The target is a UBA/TS-N domain-containing protein from Eimeriorina, or possibly one domain of it: MPEEEETTEEGLAARLKKMSGKEKVAYWCNQLLKKYKREQKDSLRVCFTTIRTYCLNAKEHPLEEKYLKIRKENNAFKTRVLPFEGALSLLEVCGFKDNGGEFLIIEGQPDGFVLGQALKFIDVILQQL

The starting binder is an antibody Fv: VH: EVQLQQSGGELAKPGASVKMSCKSSGYSDTYYMMHWAKQAAGAGLEWIGYIFPALGLTAYNAAFKGKATLAADKSSSTAYMAAAALTSEDSAVYYCARNDLDGLYYWGQGTTLTVSS VL: DVLMTQAPLTLPVSLGDQASISCRSSQALTDDVGDNFLEWYLQKPGQSPALLIYKGSNRLSGVPDRFSGSGSGTDFTLKISRVEAEDLGVYYCFQTFTLPHTFGGGTKLEIK

Modelled complex:
């Protein structure tokens, strides 16, 4: 396979489009680790723990609307997740999409397989952080 | 179905190094962890560590830090374990095992290392 | 490191008997949502280990229903309701709750 990293936004978008959900989860988790593990390990652990909670809630409660959305102005989200480049992209792969309103929202049925893969990868990461 | 094929048995002298391989075939990708375990003759299983290439992570049992080095080649779906400064205590069967579910579902057939004095 | 203690070390049985194997850990292996990070493996003579049970109680597809796993926290049990000849070998528990991951010392299931 060609390189795992891409240097242009257009080239990255094309590469990501070819990826499965599992592959996208791994990609964004790796980007977060590469950028933040060395200098912001403790804050990165909190970021992954928070994302883990969002993913677990959606996976375990797929019919409860409150667990399928994340309020953008929520203080925990703003302080724990937003400062980390790639964190929103990871949430988007997990189904939490920005429609311009108050929330990141999973519309329709959550993808339990992708959420499960995210949880598995995050659990491995948290053992190391 | 994934199959793990390990490299052939090794005979080594004390102080030497070896590098053994574990190749995934069938349905395979690099988005799983590859674990390694040691089993000396007549003994139980001992966890060496894992490599998770997609996340750039490795983990080692402290007993094997400095002894074992784990690596992977994503393009060939092959994981490697190198062992250095061999002694007779390193004589064992070494297994690779891949997590396909919530556990180590796929195991290689083992590579026997004999370090002769 | 989490110490994994199996009992008994050797379990002699007659075919058709119930067998019970204990695995105790020096730290809890249950997370905040109730998942148990404990696996059971069987290594038959001359073979690689094979996964039987994951997350403490979930039987892998293709594993006979005479195998059952139970327990939480620090105490886990593998039961075989009616031992068959193909069940003979060494059983290992394995924790993945924390690094380093650790195996139990093994329990050899053998014929009396």
């Amino acid at each position: 396979m060609p390189e795992e990293e891409e240097t242009t936004e257009e080239g990255l978008a094309a590469r990501l489009k070819k990826m499965s959900g599992k592959e996208k989860v791994a990609y964004w988790c790796n980007q977060l680790l590469k950028k933040y593990k060395r200098e912001q390990k403790d804050s990165l652990r909190v970021c992954f723990t928070t994302i883990r909670t969002y993913c677990l809630n959606a996976k375990e409660h797929p019919l409860e609307e409150k667990y399928l959305k994340i309020r953008k102005e929520n203080n925990a989200f703003k302080t724990r997740v937003l400062p980390f480049e790639g964190a929103l992209s990871l949430l988007e792969v997990c189904g939490f999409k920005d429609n311009g309103g108050e929330f990141l929202i999973i519309e329709g049925q959550p993808d339990g397989f992708v959420l499960g893969q995210a949880l598995k990868f995050i659990d491995v990461i948290l053992q190391q952080l | 179905e994934v199959q793990l094929q390990q490299s052939g048995g090794e005979l080594a002298k004390p102080g030497a190094s070896v590098k053994m391989s574990c190749k995934s075939s069938g349905y395979s990708d690099t988005y799983y962890m590859m674990h390694w375990a040691k089993q000396a003759a007549g003994a139980g299983l001992e966890w060496i560590g894992y490599i998770f290439p997609a996340l750039g992570l490795t983990a080692y049992n402290a007993a094997f830090k400095g002894k074992a080095t784990l690596a992977a080649d994503k393009s060939s779906s092959t994981a490697y374990m190198a062992a250095a400064a061999l002694t007779s205590e390193d004589s064992a069967v070494y297994y690779c095992a891949r997590n396909d579910l919530d556990g180590l579902y796929y195991w290689g057939q083992g590579t026997t290392l004999t370090v002769s004095s | 490191d989490v110490l994994m203690t199996q009992a008994p070390l050797t379990l002699p049985v007659s075919l058709g008997d119930q067998a019970s194997i204990s695995c105790r850990s020096s730290q809890a292996l249950t997370d905040d949502v109730g998942d148990n990070f404990l696996e059971w493996y069987l290594q038959k003579p001359g073979q690689s280990p094979a996964l039987l049970i994951y997350k403490g109680s979930n039987r892998l597809s293709g594993v006979p229903d005479r195998f059952s796993g139970s327990g939480s926290g620090t105490d886990f049990t593998l039961k075989i309701s009616r031992v068959e000849a193909e069940d003979l070998g060494v059983y290992y528990c394995f924790q993945t709750f924390t690094l380093p991951h650790t195996f139990g010392g093994g329990t050899k299931l053998e014929i009396k």

Numbering runs sequentially along each chain and follows no antibody scheme. Binder residues are marked VH or VL, and unmarked residues belong to the target. All structures and outcomes here are computed, not measured by experiment.

The site is helical. CDR-H1 meets K22, E23 and A26, while CDR-H2 covers a hydrophobic patch that includes L33, F121, V124 and I125, and hydrogen-bonds to Q128. CDR-H3 forms a salt bridge with K120, CDR-L1 rests on L56, and CDR-L3 holds Q127. Each step modifies the best design so far, called the reference.

Step 1 makes the change VL H101F in CDR-L3, where the histidine only grazes Q127. Versus the reference, the variant is probably a much weaker binder. It cannot be placed reliably on the target, so no contacts are available to explain the loss. The change is dropped.

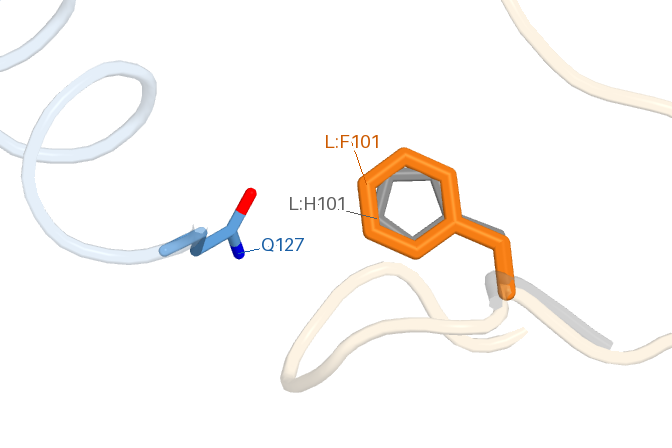
VL H101F beside Q127, with the old side chain in gray, the new one in orange and the target in blue. Only one of the repeated predictions is pictured each time, with dashes for its possible hydrogen bonds; the text follows the consensus of the predictions, so the two can differ.

Step 2 combines VH Y27F + VH L101S + VL F97N. VH Y27 has no lasting contact, VH L101 brushes K120, and the backbone of VL F97 hydrogen-bonds to Q127. Predicted affinity following these changes turns out far lower. No dependable binding mode emerges. Replacing two hydrophobic side chains with smaller polar ones may unsettle the CDR3 loops, but the effects cannot be separated. The starting design remains the reference.

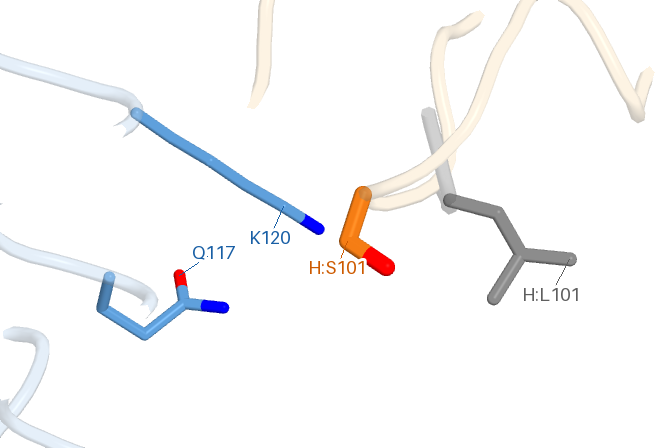
VH L101S near Q117 and K120, with the variant superimposed on the earlier pose.

Step 3 tries VH Y31L + VH A54H + VH T58N. VH Y31 lies against K22, E23 and A26, VH A54 just reaches A26 and N30, and VH T58 makes a backbone hydrogen bond to Q128. The variant is expected to bind less tightly than the reference and is set aside. VH L31 keeps K22 and E23 but loses A26. The other two positions behave as before, and VH L55 gains packing against N30. Poorer coverage of A26 is one plausible cause.

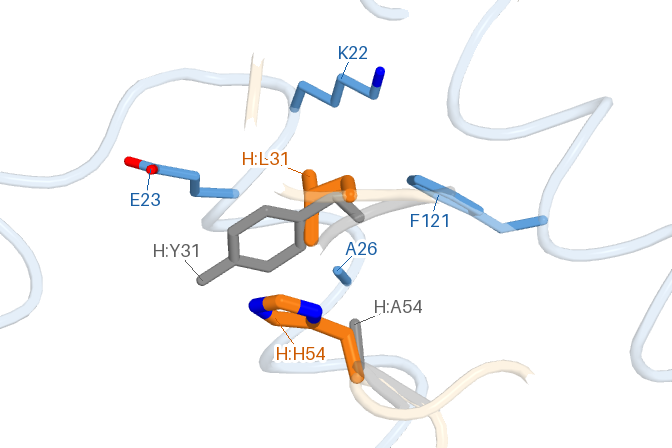
VH Y31L + VH A54H with K22, E23, A26 and F121.

Step 4 introduces VH Y31F + VH G56D + VH T58I. The tyrosine again starts on K22, E23 and A26, the glycine skims N30, and the threonine backbone bonds to Q128. Against the target, this variant is predicted to perform better than the reference. VH F31 retains the tyrosine's partners and adds F121, VH D56 lightly touches N30 and K34, and VH I58 preserves the backbone bond. A ring without a hydroxyl may settle more easily beside the nonpolar F121, although no change is tested alone. All three are carried forward.

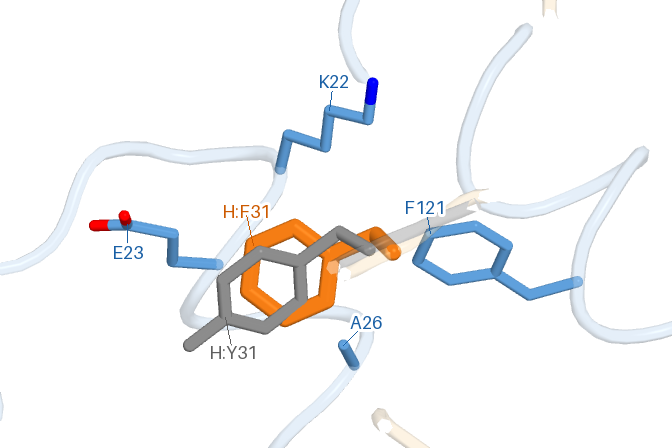
VH Y31F among K22, E23, A26 and F121.

Step 5 makes VH N99G in CDR-H3, where the asparagine has only a marginal contact with K120. Versus the reference, the variant is probably the stronger binder. The glycine makes no persistent contact itself, but VH D100 gains a salt bridge with K120, VH L101 gains packing against D123, and the backbone of VH A54 now hydrogen-bonds to N30. Removing the side chain likely gives the loop room or flexibility to present its neighbors better. This variant becomes the reference.

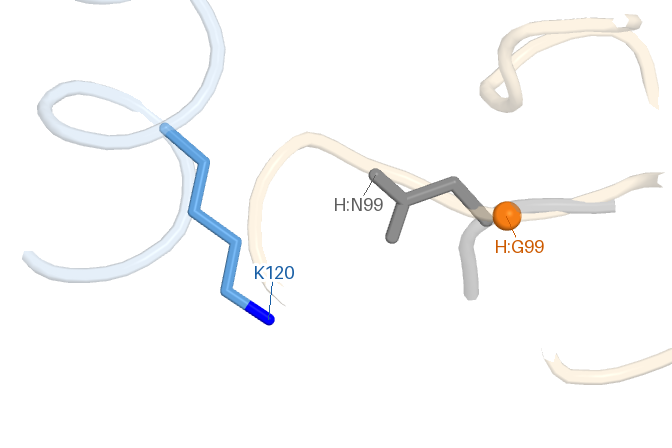
VH N99G in relation to K120.

Step 6 tests VH L55Y + VH L101F + VL D31L. VH L55 sits against A26 and I125, VH L101 covers D123, V124 and Q127, and VL D31 is at the edge of contact with R52. Computed affinity turns out much lower, and the changes are discarded. The bound arrangement is too uncertain to interpret. Both leucines already fit against the target, so larger aromatic rings may crowd it, though the lost charge near R52 could also matter.

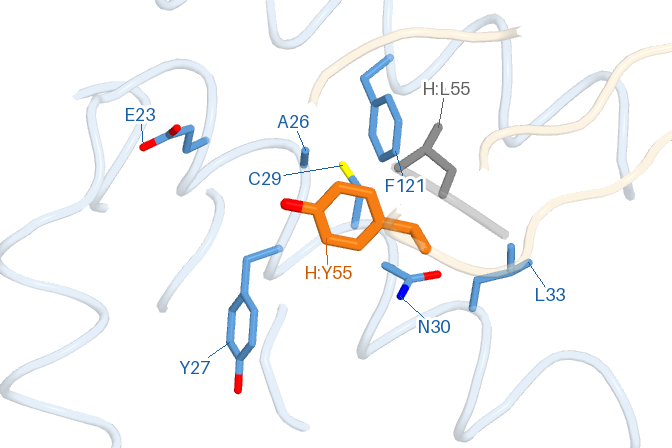
VH L55Y with nearby target residues, including A26, C29, N30, L33 and F121.

Step 7 makes VH L57W, replacing a CDR-H2 leucine that contacts L33, I125 and Q128. By prediction, the variant should bind far less tightly than the reference. Tryptophan keeps those partners and adds V124, while VH A54 gains F121 and VH L55 gains L33. However, VH F31 leaves K22, E23 and A26 and picks up K120. The bulky indole appears to shift the binder, gaining local contacts at the expense of CDR-H1. Leucine stays.

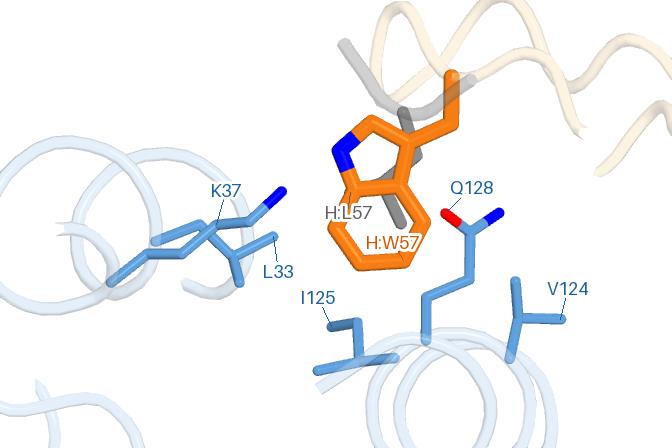
VH L57W with L33, K37, V124, I125 and Q128.

Step 8 combines VH Y50H + VH D100S + VH D102E. VH Y50 leans on V124 and hydrogen-bonds to Q128, VH D100 pairs with K120, and VH D102 only brushes that lysine. Against the target, the modelled variant performs much worse than the reference and is not kept. VH H50 holds the Q128 bond but loses V124, VH S100 has no stable contact, and VH E102 remains marginal. A hydrogen bond from VL H101 to Q127 also disappears. The lost salt bridge probably contributes, since the longer glutamate does not replace it.

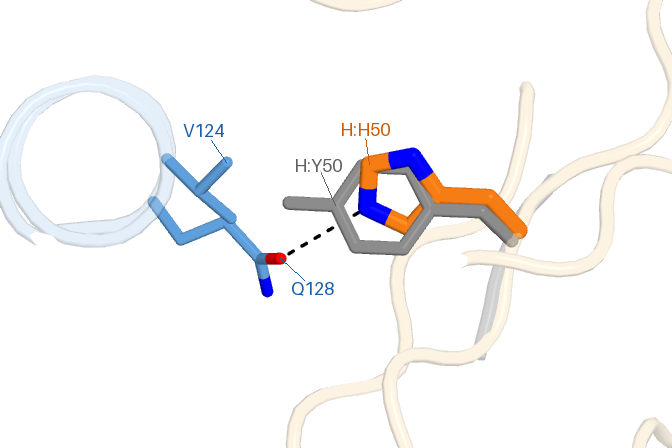
VH Y50H beside V124 and Q128.

Step 9 tries VH L55A + VH D56G + VL T96S. In the reference, VH L55 contacts A26 and I125, VH D56 hydrogen-bonds to N30, and the VL T96 backbone bonds to Q127. Versus that design, the variant is probably a far weaker binder. VL S96 keeps its bond, but VH A55 meets F121 in place of the leucine's partners, and VH G56 merely grazes N30. VH A54 trades its N30 bond for contact with F121, and VH F31 loses E23. The smaller residues likely underfill the patch and loosen the hold on N30. The reference stands.

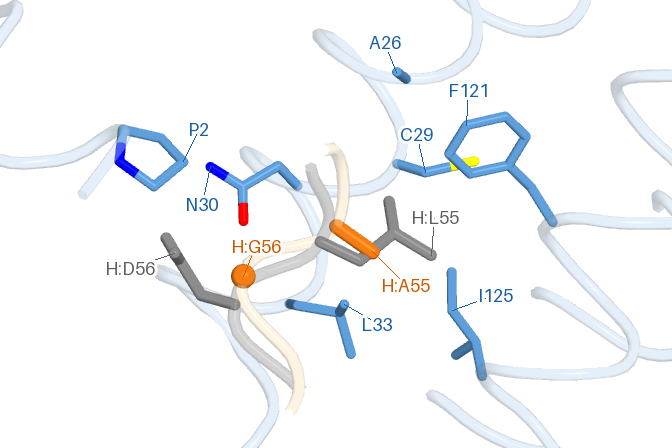
VH L55A + VH D56G with target residues including A26, N30, F121 and I125.

Step 10 introduces VH Y105K + VL D31N + VL H101F. VH Y105 makes no sustained contact, VL D31 just reaches R52, and VL H101 hydrogen-bonds to Q127. Predicted affinity following these changes turns out higher, and the variant becomes the reference. VL F101 now lies against Q127, VH K105 stays clear of the target, and VL N31 remains marginal, while VH Y50 loses its V124 packing. These contacts do not readily explain the gain. Since VL H101F alone fares poorly in step 1, its effect seems to depend on the accompanying changes or those adopted in between.

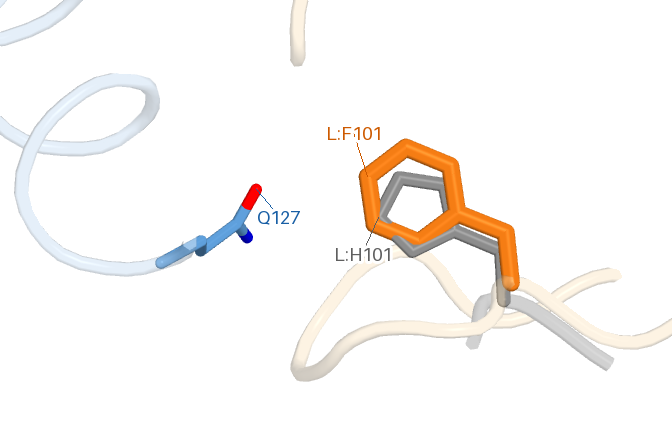
VL H101F next to Q127.

Step 11 makes VH F31K, replacing the ring that spans K22, E23, A26 and F121. The variant is expected to bind less tightly than the reference. Of those partners, lysine keeps only F121. VH L55 gains C29 and N30, but VH A54 loses its bond to N30. A flexible, charged chain probably covers this surface less well than a ring, and K22 may repel it. Phenylalanine is retained.

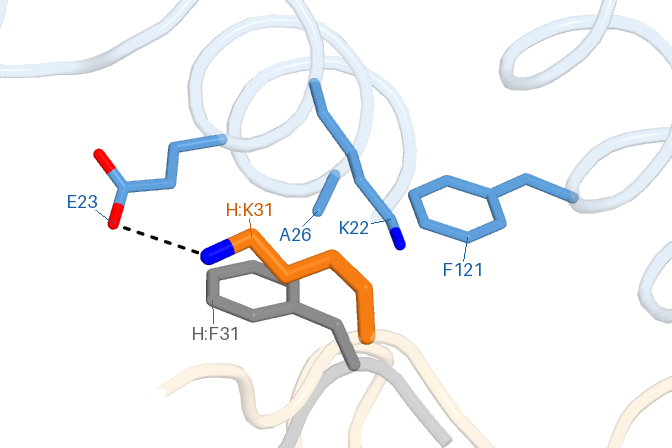
VH F31K with K22, E23, A26 and F121.

Step 12 tests VH F31Y + VH Y50I + VH D56S. VH F31 covers K22, E23, A26 and F121, while VH Y50 and VH D56 hydrogen-bond to Q128 and N30, respectively. Against the target, the variant is predicted to perform far worse than the reference and is dropped. It yields no trustworthy complex. Tyrosine at VH 31 is accommodated in the starting design, so suspicion falls more on the other changes, particularly the isoleucine, whose side chain cannot hydrogen-bond.

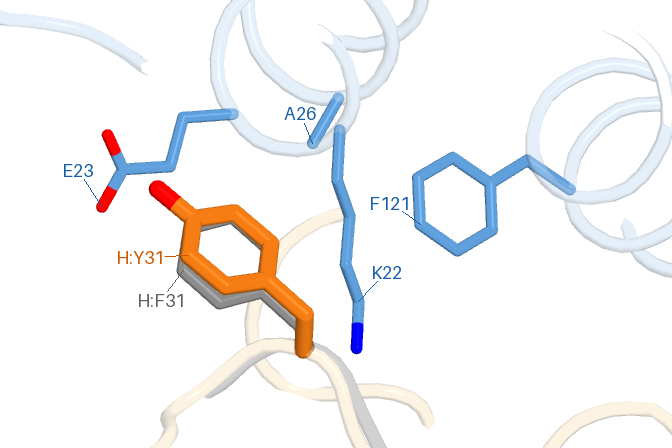
VH F31Y near K22, E23, A26 and F121.

Step 13 combines VH F31P + VH D102T + VL V33P. VH F31 has the same partners, VH D102 forms a salt bridge with K120 in this reference, and VL V33 rests on L56. Versus the reference, the variant is probably a much weaker binder. Its position on the target is unresolved. Prolines may distort CDR-H1 and CDR-L1, and threonine cannot supply the salt bridge, but their shares in the loss are unknown. None is adopted.

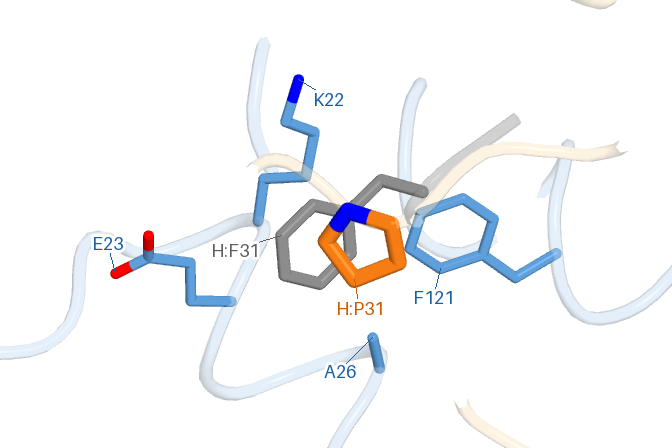
VH F31P with K22, E23, A26 and F121, the variant overlaid on the earlier pose.

Step 14 tries VH F31I + VH Y32H + VH D56N. VH F31 again spans K22, E23, A26 and F121, VH Y32 skims K22, and VH D56 bonds to N30. Computed affinity turns out about the same, so the reference is kept. VH I31 preserves the ring's contacts and adds a backbone hydrogen bond to K22, VH H32 has no regular contact, and VH N56 still bonds to N30. Elsewhere, VH D29 gains a salt bridge with K22 and VH L55 meets N30, while VH A54 loses its N30 bond. In this combination, neither a ring at VH 31 nor a charge at VH 56 seems essential.

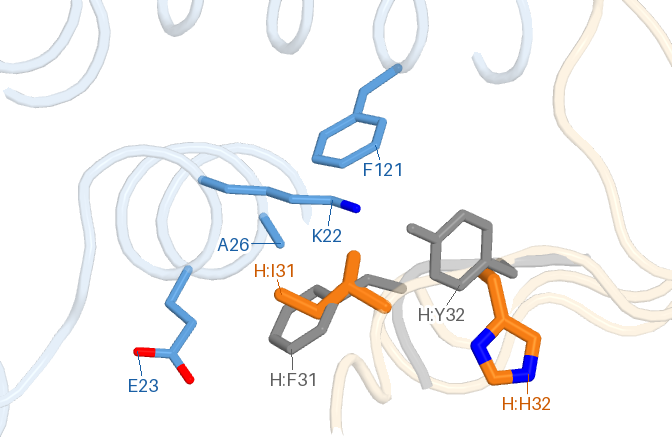
VH F31I + VH Y32H with K22, E23, A26 and F121.

The best design overall comes from step 10 and carries VH Y31F + VH G56D + VH T58I + VH N99G + VH Y105K + VL D31N + VL H101F. It is predicted to bind far better than the start, and its interface is modelled with confidence. Its sequence is: VH: EVQLQQSGGELAKPGASVKMSCKSSGYSDTFYMMHWAKQAAGAGLEWIGYIFPALDLIAYNAAFKGKATLAADKSSSTAYMAAAALTSEDSAVYYCARGDLDGLKYWGQGTTLTVSS VL: DVLMTQAPLTLPVSLGDQASISCRSSQALTNDVGDNFLEWYLQKPGQSPALLIYKGSNRLSGVPDRFSGSGSGTDFTLKISRVEAEDLGVYYCFQTFTLPFTFGGGTKLEIK

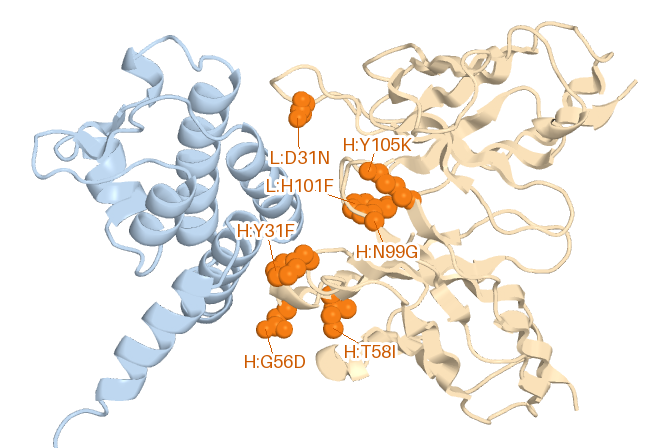
The final complex, with the target in pale blue, the binder in pale orange and the side chains that differ from the start as orange spheres.

For this target, the predictions favor a closely fitted hydrophobic center. VH 31 does best with a nonpolar side chain that reaches both A26 and F121, such as phenylalanine or, in the combination tested, isoleucine. Leucines at VH 55 and VH 57 cover A26, L33 and I125, with VH M33 and VH F52 against V124.

Around that center, the predictions favor hydrogen bonds from VH Y50 to Q128 and from aspartate or asparagine at VH 56 to N30. In CDR-H3, they favor glycine at VH 99, leucine at VH 101, and aspartates at VH 100 and VH 102 facing K120. VL D32 pairs with R52, VL V33 covers L56, and CDR-L3 holds Q127 through backbone bonds and nonpolar packing.

The clearest things to avoid are tryptophan at VH 57 and lysine at VH 31, while phenylalanine at VL 101 appears to suit only some backgrounds. Combined changes also argue, less directly, against resizing VH L55, removing the partners of K120, N30 or Q128, and placing prolines in the contacting CDR1 loops.